An arginine on one helix of the target, an Hpt domain-containing protein from Derxia, reaches across to the starting antibody Fv, where it hydrogen-bonds to the backbone of CDR-L3 and lies against an aromatic ring of CDR-L1.

Target sequence, possibly a single domain of the protein: MLSRDNPPVFDPAALDRLRIPVGAGQVPLVVTTLRLFIETTPKLANDVIRGLRDGDVDTTRLAAHTLKSNSAIVGAEALAALARDIELKARDGKLESAVASRFEKLYAESVAKLVGALADESRKAGIG

Starting Fv: VH: EVQLVESGGGLVQPGGSLRLSCAASGFTFDDYSMTWVRQAPGKGLEWVSYIMKYPFLKYYADSVKGRFTISRDNSKNTLYLQMNSLRAEDTAVYYCARGRSTESIWVLGVWGQGTLVTVSS VL: DIQMTQSPSSLSASVGDRVTITCQASQDVYIFLNWYQQKPGKAPKLLIYDANNLQTGVPSRFSGSGSGTDFTFTISSLQPEDIATYYCQQSLVLPLTFGQGTKVEIK

The predicted pose of the binder on its target:
């Protein structure tokens, strides 16, 4: 079940719980989390796209499951919602290869927003 | 031996187009992000474009956005930069660069020797 | 965009001297600061990544330190082959940005 009817591509409020005070010179959790998302999720996205296109139910399900969680943590709400739908359909053995292109576009848009958010968070963390 | 070799540079008139290639060898090309950096004669380094490993997410400096297209063909171990609507300020040596590691973000660990692009009337 | 400012723009030193170059970021880049060497007519080469980590195959006379906005690159004992321009680069955000470079020459 989706948490919203039209989840945003990026909800910056999701990052509020990651804003934990750190000492001078330490990397804030919000910065580390955003960078880890950008660094590690391309493989997950690739697995979802190729799994949808190839009909690989198990690969699609596992990658979508992980991407759902990681996306929610960073506020990529639309991506989290689509990953959840893909995971649920994969559990039922119902892969829709036509979704691969929509997923790829949404992932690209989501990462672009998060790259921007990283810059904003780095500026904020440096202030406070 | 890890190696990047750029080609395709040359003289072109303003408004023209040019396609640069970067041939990669000695590593698993598919597993690395790739970057173009340019250096105008006598000037410093300027980031141009970045492409992630598959699904080939692409990012551009504002100065080239809409005019340049980065792409890669993993079957040929080759990175490309399609440059359209060229301007005099695009005159530079263009370097391709590989990420430091398969998981490194925006650290440029391996560089080619560059190819010169001259945009002149 | 994050501006990177290096000091000095150039320097001249004797073989064996300790050389120090500084790099200042216009905003906090934490540890995400790298150093490159570019010898005349050659491509840049990564020396130091993430403020203080020596890239594989780079001599130990090169080092980096700092965090936040202020970073230092040091050559402990300058050698003739170290004649080059040195660039800092932040790797925190896009666009990636470089310092203007520091030219190092032998007296």
């Amino acid at each position: 079940m989706l948490s919203r009817d039209n989840p945003p591509v990026f909800d910056p409020a999701a990052l509020d719980r990651l804003r934990i005070p750190v000492g001078a010179g330490q990397v804030p959790l919000v910065v580390t989390t955003l960078r880890l998302f950008i660094e590690t999720t391309p493989k997950l996205a690739n697995d979802v796209i190729r799994g949808l296109r190839d009909g690989d139910v198990d690969t699609t399900r596992l990658a979508a499951h992980t991407l759902k969680s990681n996306s929610a943590i960073v506020g990529a709400e639309a991506l989290a919602a689509l990953a959840r739908d893909i995971e649920l359909k994969a559990r039922d053995g119902k892969l829709e290869s036509a979704v691969a292109s929509r997923f790829e576009k949404l992932y690209a848009e989501s990462v672009a927003k998060l790259v921007g958010a990283l810059a904003d968070e780095s500026r904020k963390a440096g202030i406070g | 031996e890890v190696q990047l070799v750029e080609s395709g540079g040359g003289l072109v008139q303003p408004g023209g187009s040019l396609r640069l290639s970067c041939a990669a060898s000695g590593f698993t090309f598919d597993d690395y992000s790739m970057t173009w950096v340019r250096q105008a004669p006598g000037k410093g380094l300027e980031w141009v474009s970045y492409i992630m490993k598959y699904p080939f997410l692409k990012y551009y400096a504002d100065s080239v956005k809409g005019r340049f297209t980065i792409s890669r063909d993993n079957s040929k171990n080759t990175l490309y930069l399609q440059m359209n609507s060229l301007r005099a300020e695009d005159t530079a040596v263009y370097y391709c660069a590989r990420g430091r590691s398969t998981e490194s973000i925006w650290v440029l660990g391996v560089w080619g020797q560059g190819t010169l692009v001259t945009v002149s009337s | 965009d994050i501006q990177m400012t290096q000091s000095p723009s150039s320097l001249s030193a004797s073989v064996g001297d300790r050389v120090t170059i500084t790099c200042q970021a216009s905003q906090d880049v934490y540890i995400f600061l790298n150093w490159y060497q570019q010898k005349p007519g050659k491509a840049p080469k990564l020396l130091i990544y993430d403020a203080n980590n020596l890239q594989t195959g780079v001599p130990s006379r090169f080092s980096g330190s700092g965090s936040g906005t202020d970073f230092t690159f040091t050559i402990s004992s300058l050698q003739p082959e170290d004649i080059a321009t040195y660039y800092c680069q932040q790797s925190l955000v896009l666009p990636l940005t470089f310092g203007q470079g520091t030219k190092v020459e032998i007296k």

That arginine is target R35, and its partners are light S91, L92 and F32. Nearby, CDR-H3 meets target I38 and L118, while CDR-H2 covers a helical patch that includes target P42, I49, Y107 and V111. Antibody residues are labelled heavy or light and numbered sequentially along each chain, not by an antibody scheme. All structures, and all verdicts on whether binding rises, falls or holds, come from computation rather than measurement. Each mutant is made from and compared with the baseline, the best design up to that point.

The first mutant is heavy I105->V + light F32->L. Heavy I105, in CDR-H3, rests against target I38, and light F32 lies against target V27 and R35. Computed binding goes down sharply. The Fv can no longer be placed reliably on the target, so there are no new contacts to read. Both side chains shrink and may leave the interface underfilled, but their effects cannot be separated.

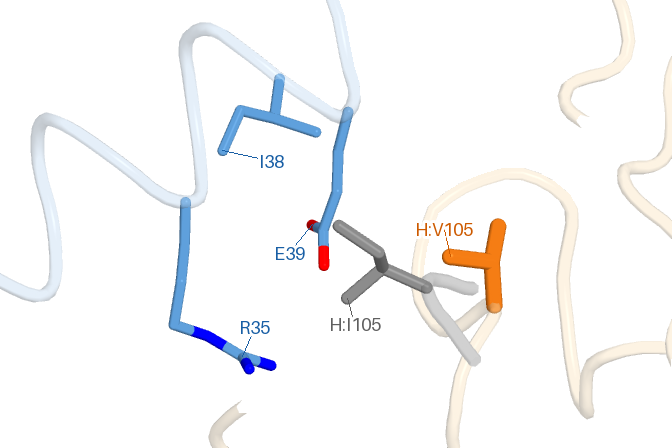
Heavy I105->V near target R35, I38 and E39, with the old side chain in gray, the new one in orange and target residues in blue. Throughout, dashed lines are the polar contacts of just the one model drawn; a bond that most other predictions lack is treated as absent in the text.

Heavy I105->Y + light L92->E changes the same neighbor of target I38, along with a leucine that touches target S122 and hydrogen-bonds through its backbone to target R35. The pair is strongly disfavored by the calculation. No dependable binding mode emerges. A rigid ring may fit poorly at heavy 105, or a carboxylate may be costly to bury at light 92.

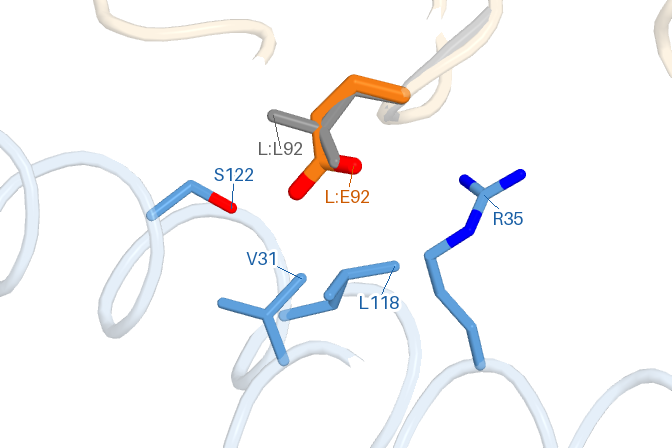
Light L92->E laid onto the earlier design's pose, with target V31, R35, L118 and S122.

In heavy I105->M + light F32->Y, the isoleucine beside target I38 becomes longer and unbranched, and the ring against target V27 and R35 acquires a hydroxyl. This mutant is predicted to bind better and becomes the baseline. Heavy M105 spans target R35, I38 and E39, while light Y32 keeps the old ring's partners. In CDR-H2, heavy Y54 picks up target Y107 and heavy P55 picks up target A108. Methionine's flexible reach is a plausible reason, though neither mutation can be credited alone.

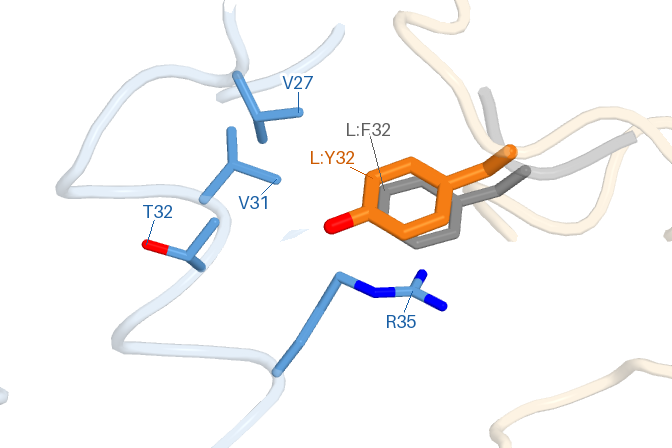
Light F32->Y among target V27, V31, T32 and R35.

Next comes heavy Y54->F + light L92->Y. Heavy Y54 sits among target A45, I49, E104 and Y107, and light L92 meets target R35 and S122. The result is a large predicted loss. Heavy F54 touches only target P42, and light Y92 turns up against target V9 and K113, with a backbone hydrogen bond to the latter. Such different partners suggest that the whole Fv has shifted, so the result says little about either side chain's fit in its original place.

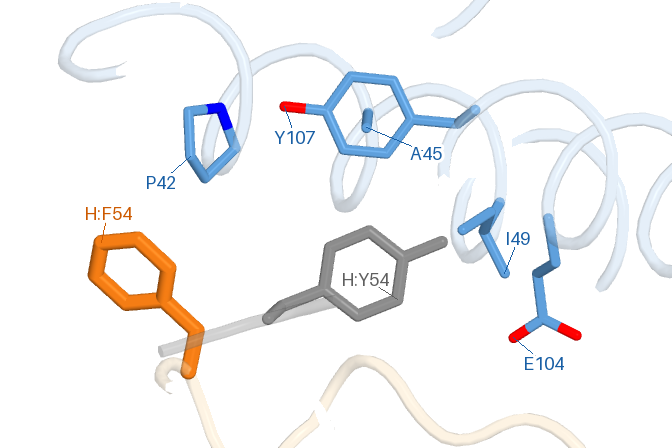
Heavy Y54->F with target P42, A45, I49, E104 and Y107.

Light L92->W, made alone, puts a bulky indole in place of the leucine beside target S122 and R35. It is predicted to destabilize the complex severely. The tryptophan keeps the backbone bond to target R35 and the contact with S122, and also reaches target V31. These contacts do not explain the loss, though the ring may be hard to accommodate without strain.

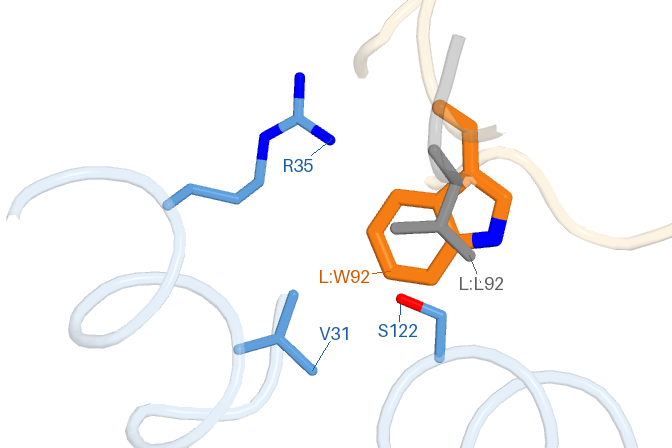
Light L92->W beside target V31, R35 and S122.

Heavy Y59->F removes the hydroxyl from a CDR-H2 tyrosine that leans on target V115. Computed binding is essentially unchanged, and the baseline keeps its tyrosine. Phenylalanine makes the same contact, which suggests that the ring is what serves this nonpolar spot. Elsewhere, heavy Y54 gains a hydrogen bond to target E104 and loses touch with target Y107.

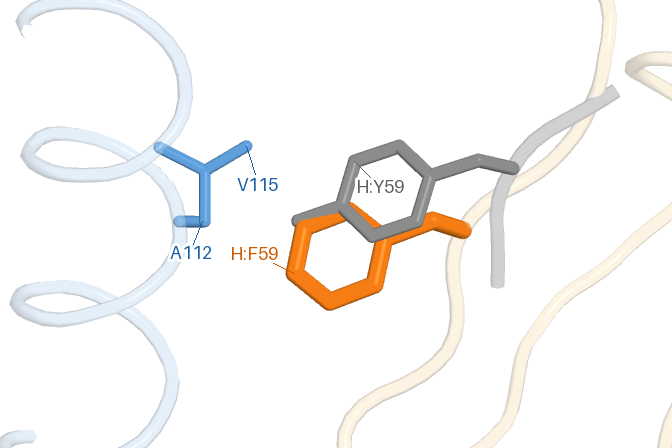
Heavy Y59->F next to target A112 and V115.

Heavy M105->K + light Y32->F places a charge where methionine spans target R35, I38 and E39, and restores the original ring against target V27 and R35. The mutant is predicted to bind far worse. Light F32 keeps both partners, but heavy K105 only grazes target I38 and E39. CDR-H2 loses contacts with target E104, Y107 and A108, although light D28 gains a backbone hydrogen bond to target S122. Lysine may be a poor substitute for methionine's nonpolar surface even with a glutamate close by, but it is not tested alone.

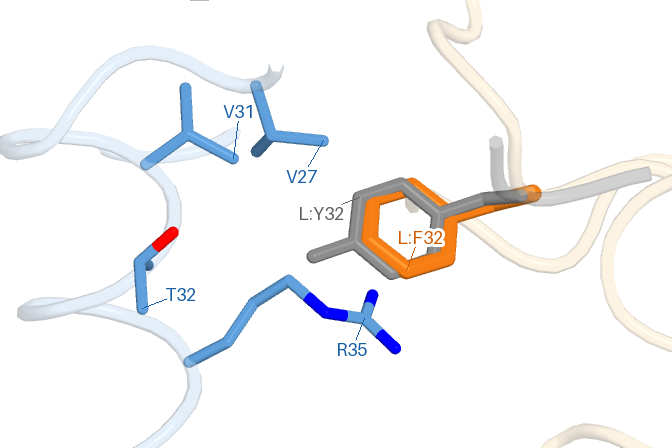
Light Y32->F with target V27, V31, T32 and R35.

Light Y30->G deletes the CDR-L1 side chain that covers V27 and P28 in a loop of the target. A large predicted loss follows. Glycine makes only glancing contact with target G25 and V27. The likely cost is the missing ring over valine and proline, perhaps compounded by a more flexible CDR backbone.

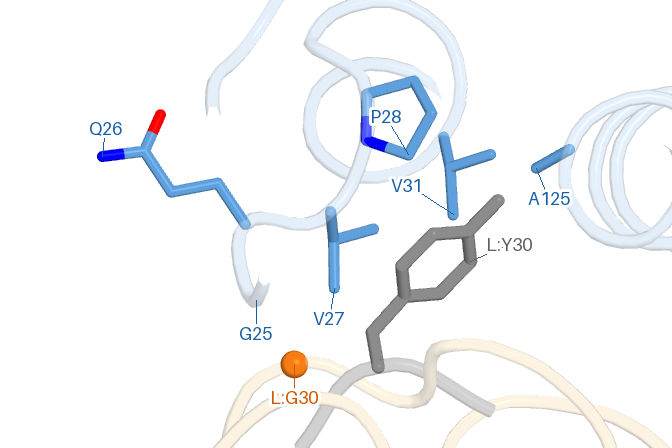
Light Y30->G near target G25, Q26, V27, P28, V31 and A125.

Heavy T102->H alters a CDR-H3 residue that has no consistent partner on the target. The calculation is about neutral on it, and it is not carried forward. The histidine just brushes target E39, and heavy Y54 again forms a hydrogen bond to target E104. This position seems too peripheral for the swap to matter.

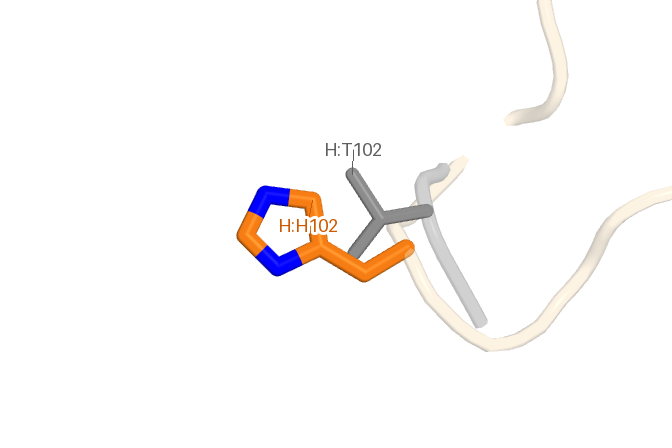
Heavy T102->H, with no target residue close enough to be drawn.

With heavy L57->D, an acid replaces the CDR-H2 leucine lying against target V111 and A112. Computed binding goes down steeply, and the model finds no convincing placement for the Fv. Valine and alanine side chains offer a carboxylate nothing in return for the water it must shed, so this patch probably needs a nonpolar partner.

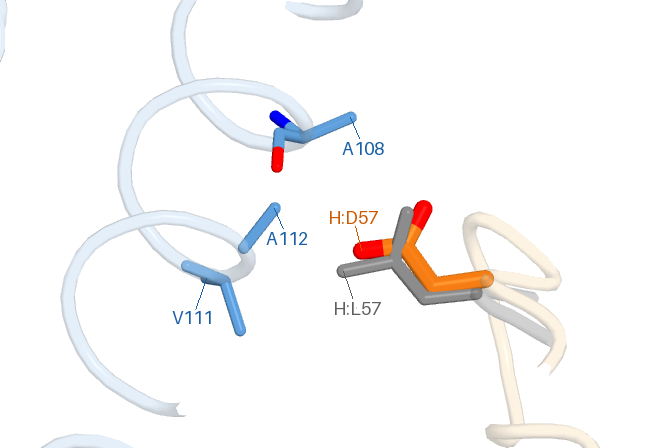
Heavy L57->D laid onto the earlier design's pose, with target A108, V111 and A112.

Light Y32->N exchanges the ring against target V27 and R35 for a small amide. The calculation strongly disfavors it. The complex is too uncertain for contacts to be assigned, as it was in the double mutant carrying leucine here. Both results fit the idea that the target's valine and arginine need a broad aromatic face to lie against.

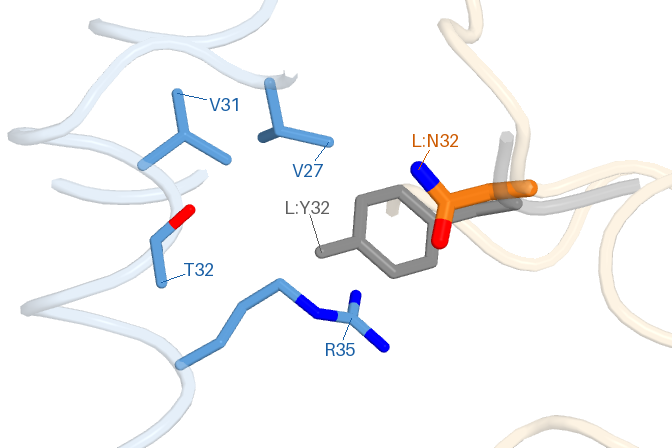
Light Y32->N shown with target V27, V31, T32 and R35.

Light Y32->F + light L92->H changes two neighbors of target R35, the first also touching target V27 and the second target S122. The pair is predicted to bind worse. Both residues keep their contacts and light H92 adds a hydrogen bond to target S122, but light Q27 loses its bond to that serine's backbone. The new polar contact may merely displace an old one, and the missing tyrosine hydroxyl could also contribute.

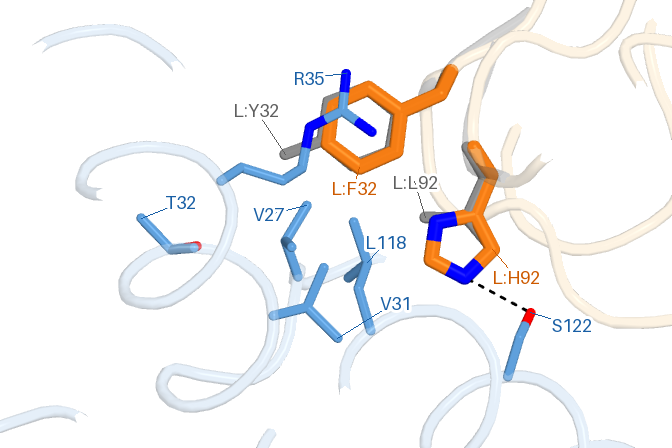
Light L92->H + light Y32->F with target V27, V31, T32, R35, L118 and S122.

Heavy M105->P puts a cyclic residue where methionine stretches over target R35, I38 and E39. The predicted loss is large. Proline retains only a faint contact with target E39. It lacks methionine's reach and may also distort CDR-H3, since it restricts the backbone and has no amide hydrogen.

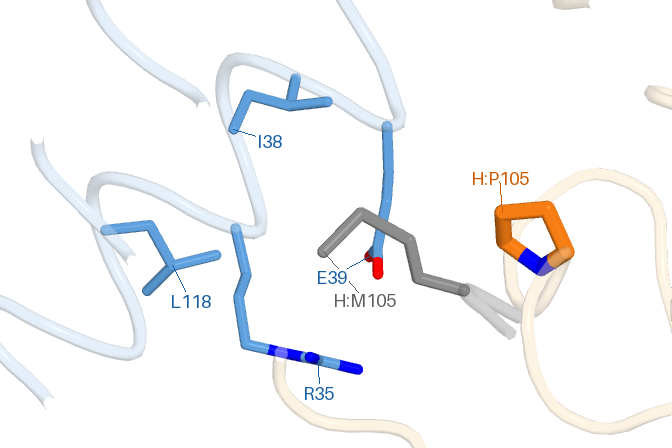
Heavy M105->P near target R35, I38, E39 and L118.

Light Y30->Q offers a flexible polar side chain in place of the ring over target V27 and P28. This is predicted to destabilize the complex greatly. Glutamine still reaches target V27 but not P28, and neighboring light Y32 loses its own contact with target V27. Together with the glycine result, this suggests that the ring both covers the target loop and helps seat the rest of CDR-L1.

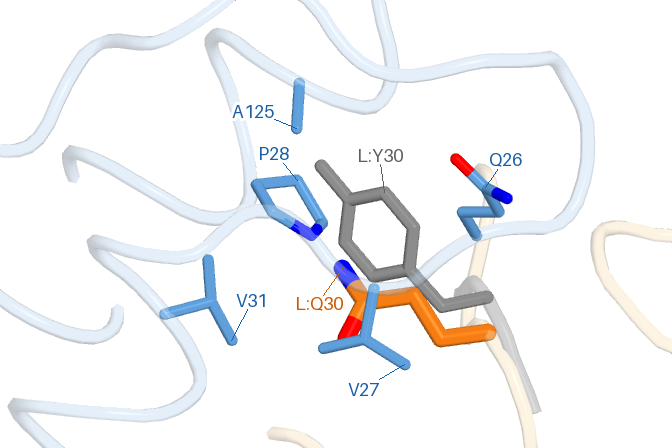
Light Y30->Q beside target Q26, V27, P28, V31 and A125.

Heavy Y54->F now appears by itself, taking the hydroxyl off the ring that sits among target A45, I49, E104 and Y107. Computed binding goes up, and the mutation joins the baseline. Phenylalanine keeps those partners and adds target P42 and N46, while light Y30 picks up target A125. With no hydroxyl to accommodate, the ring probably settles more snugly between the helices. The earlier loss with heavy Y54->F + light L92->Y therefore points to the light-chain tyrosine, or to the combination.

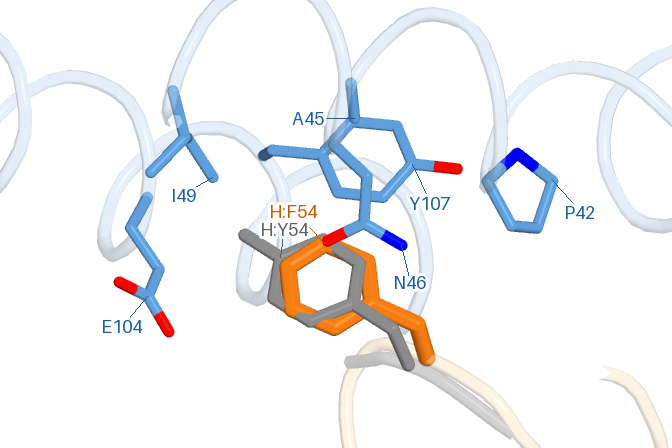
Heavy Y54->F among target P42, A45, N46, I49, E104 and Y107.

Heavy E103->K reverses the charge of a CDR-H3 residue in marginal contact with target E39 and T40. Predicted binding stays about level, so the glutamate remains. Lysine only skims target E39, and light Y30 loses its contact with target A125. Opposite charges might be expected to help, but a loose pairing that is probably exposed to water tends to be worth little.

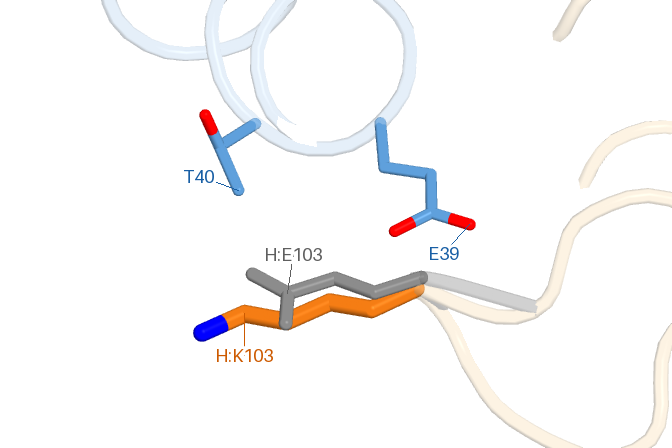
Heavy E103->K next to target E39 and T40.

Heavy K53->W replaces a CDR-H2 lysine that hydrogen-bonds to the backbone of target E39 and touches target P42. The mutation is predicted to stabilize the complex and is kept. The hydrogen bond disappears, and the indole lies against target P42 and K43. A broad ring over proline and the hydrocarbon part of lysine plausibly outweighs the lost bond, and removing a positive charge near target K43 may help too.

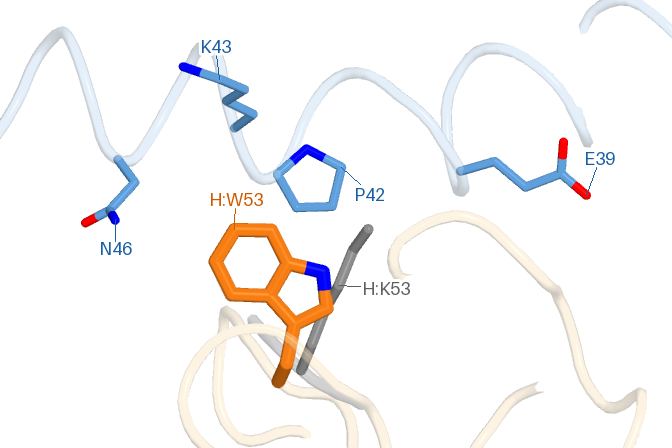
Heavy K53->W with target E39, P42, K43 and N46.

The best design overall carries heavy K53->W + heavy Y54->F + heavy I105->M + light F32->Y. It is predicted to bind far better than the starting Fv, and its interface is modelled with confidence.

Final Fv: VH: EVQLVESGGGLVQPGGSLRLSCAASGFTFDDYSMTWVRQAPGKGLEWVSYIMWFPFLKYYADSVKGRFTISRDNSKNTLYLQMNSLRAEDTAVYYCARGRSTESMWVLGVWGQGTLVTVSS VL: DIQMTQSPSSLSASVGDRVTITCQASQDVYIYLNWYQQKPGKAPKLLIYDANNLQTGVPSRFSGSGSGTDFTFTISSLQPEDIATYYCQQSLVLPLTFGQGTKVEIK

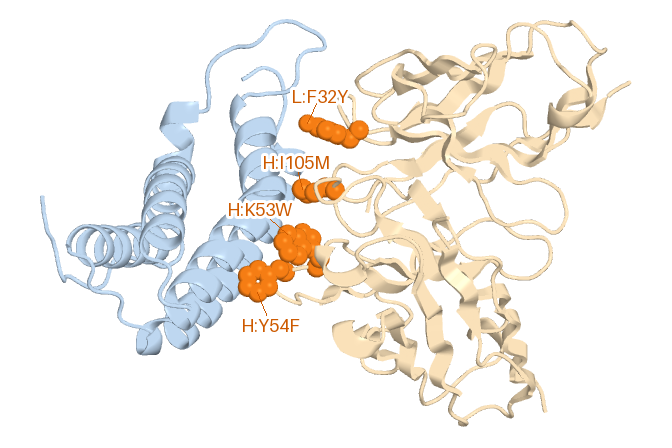
The whole final complex, with the target in pale blue, the Fv in pale orange and the side chains that differ from the start as orange spheres.

The predictions favor a binder that covers this site with well-fitted aromatic and other nonpolar side chains. Around target R35, that means backbone hydrogen bonds from light S91 and L92, an aromatic ring at light 32, and tyrosine at light 30 over target V27 and P28. Leucine remains the preferred side chain at light 92, where tryptophan alone is disfavored, as are the pairs containing glutamate, tyrosine or histidine. In CDR-H3, the favored designs have methionine at heavy 105 reaching across target R35, I38 and E39. Heavy W106 stays against target L118, though its contribution is untested.

In CDR-H2, the calculation favors tryptophan at heavy 53 over target P42 and K43, phenylalanine at heavy 54 between the helices, and leucine at heavy 57 against target V111 and A112. Either tyrosine or phenylalanine serves at heavy 59, and the swaps tried at heavy 102 and 103 make little difference. The predictions argue against giving up the CDR-L1 rings, putting charge against nonpolar patches, placing proline at heavy 105 or adding bulk at light 92. They also give little reason to chase an extra hydrogen bond where a nonpolar side chain already fits.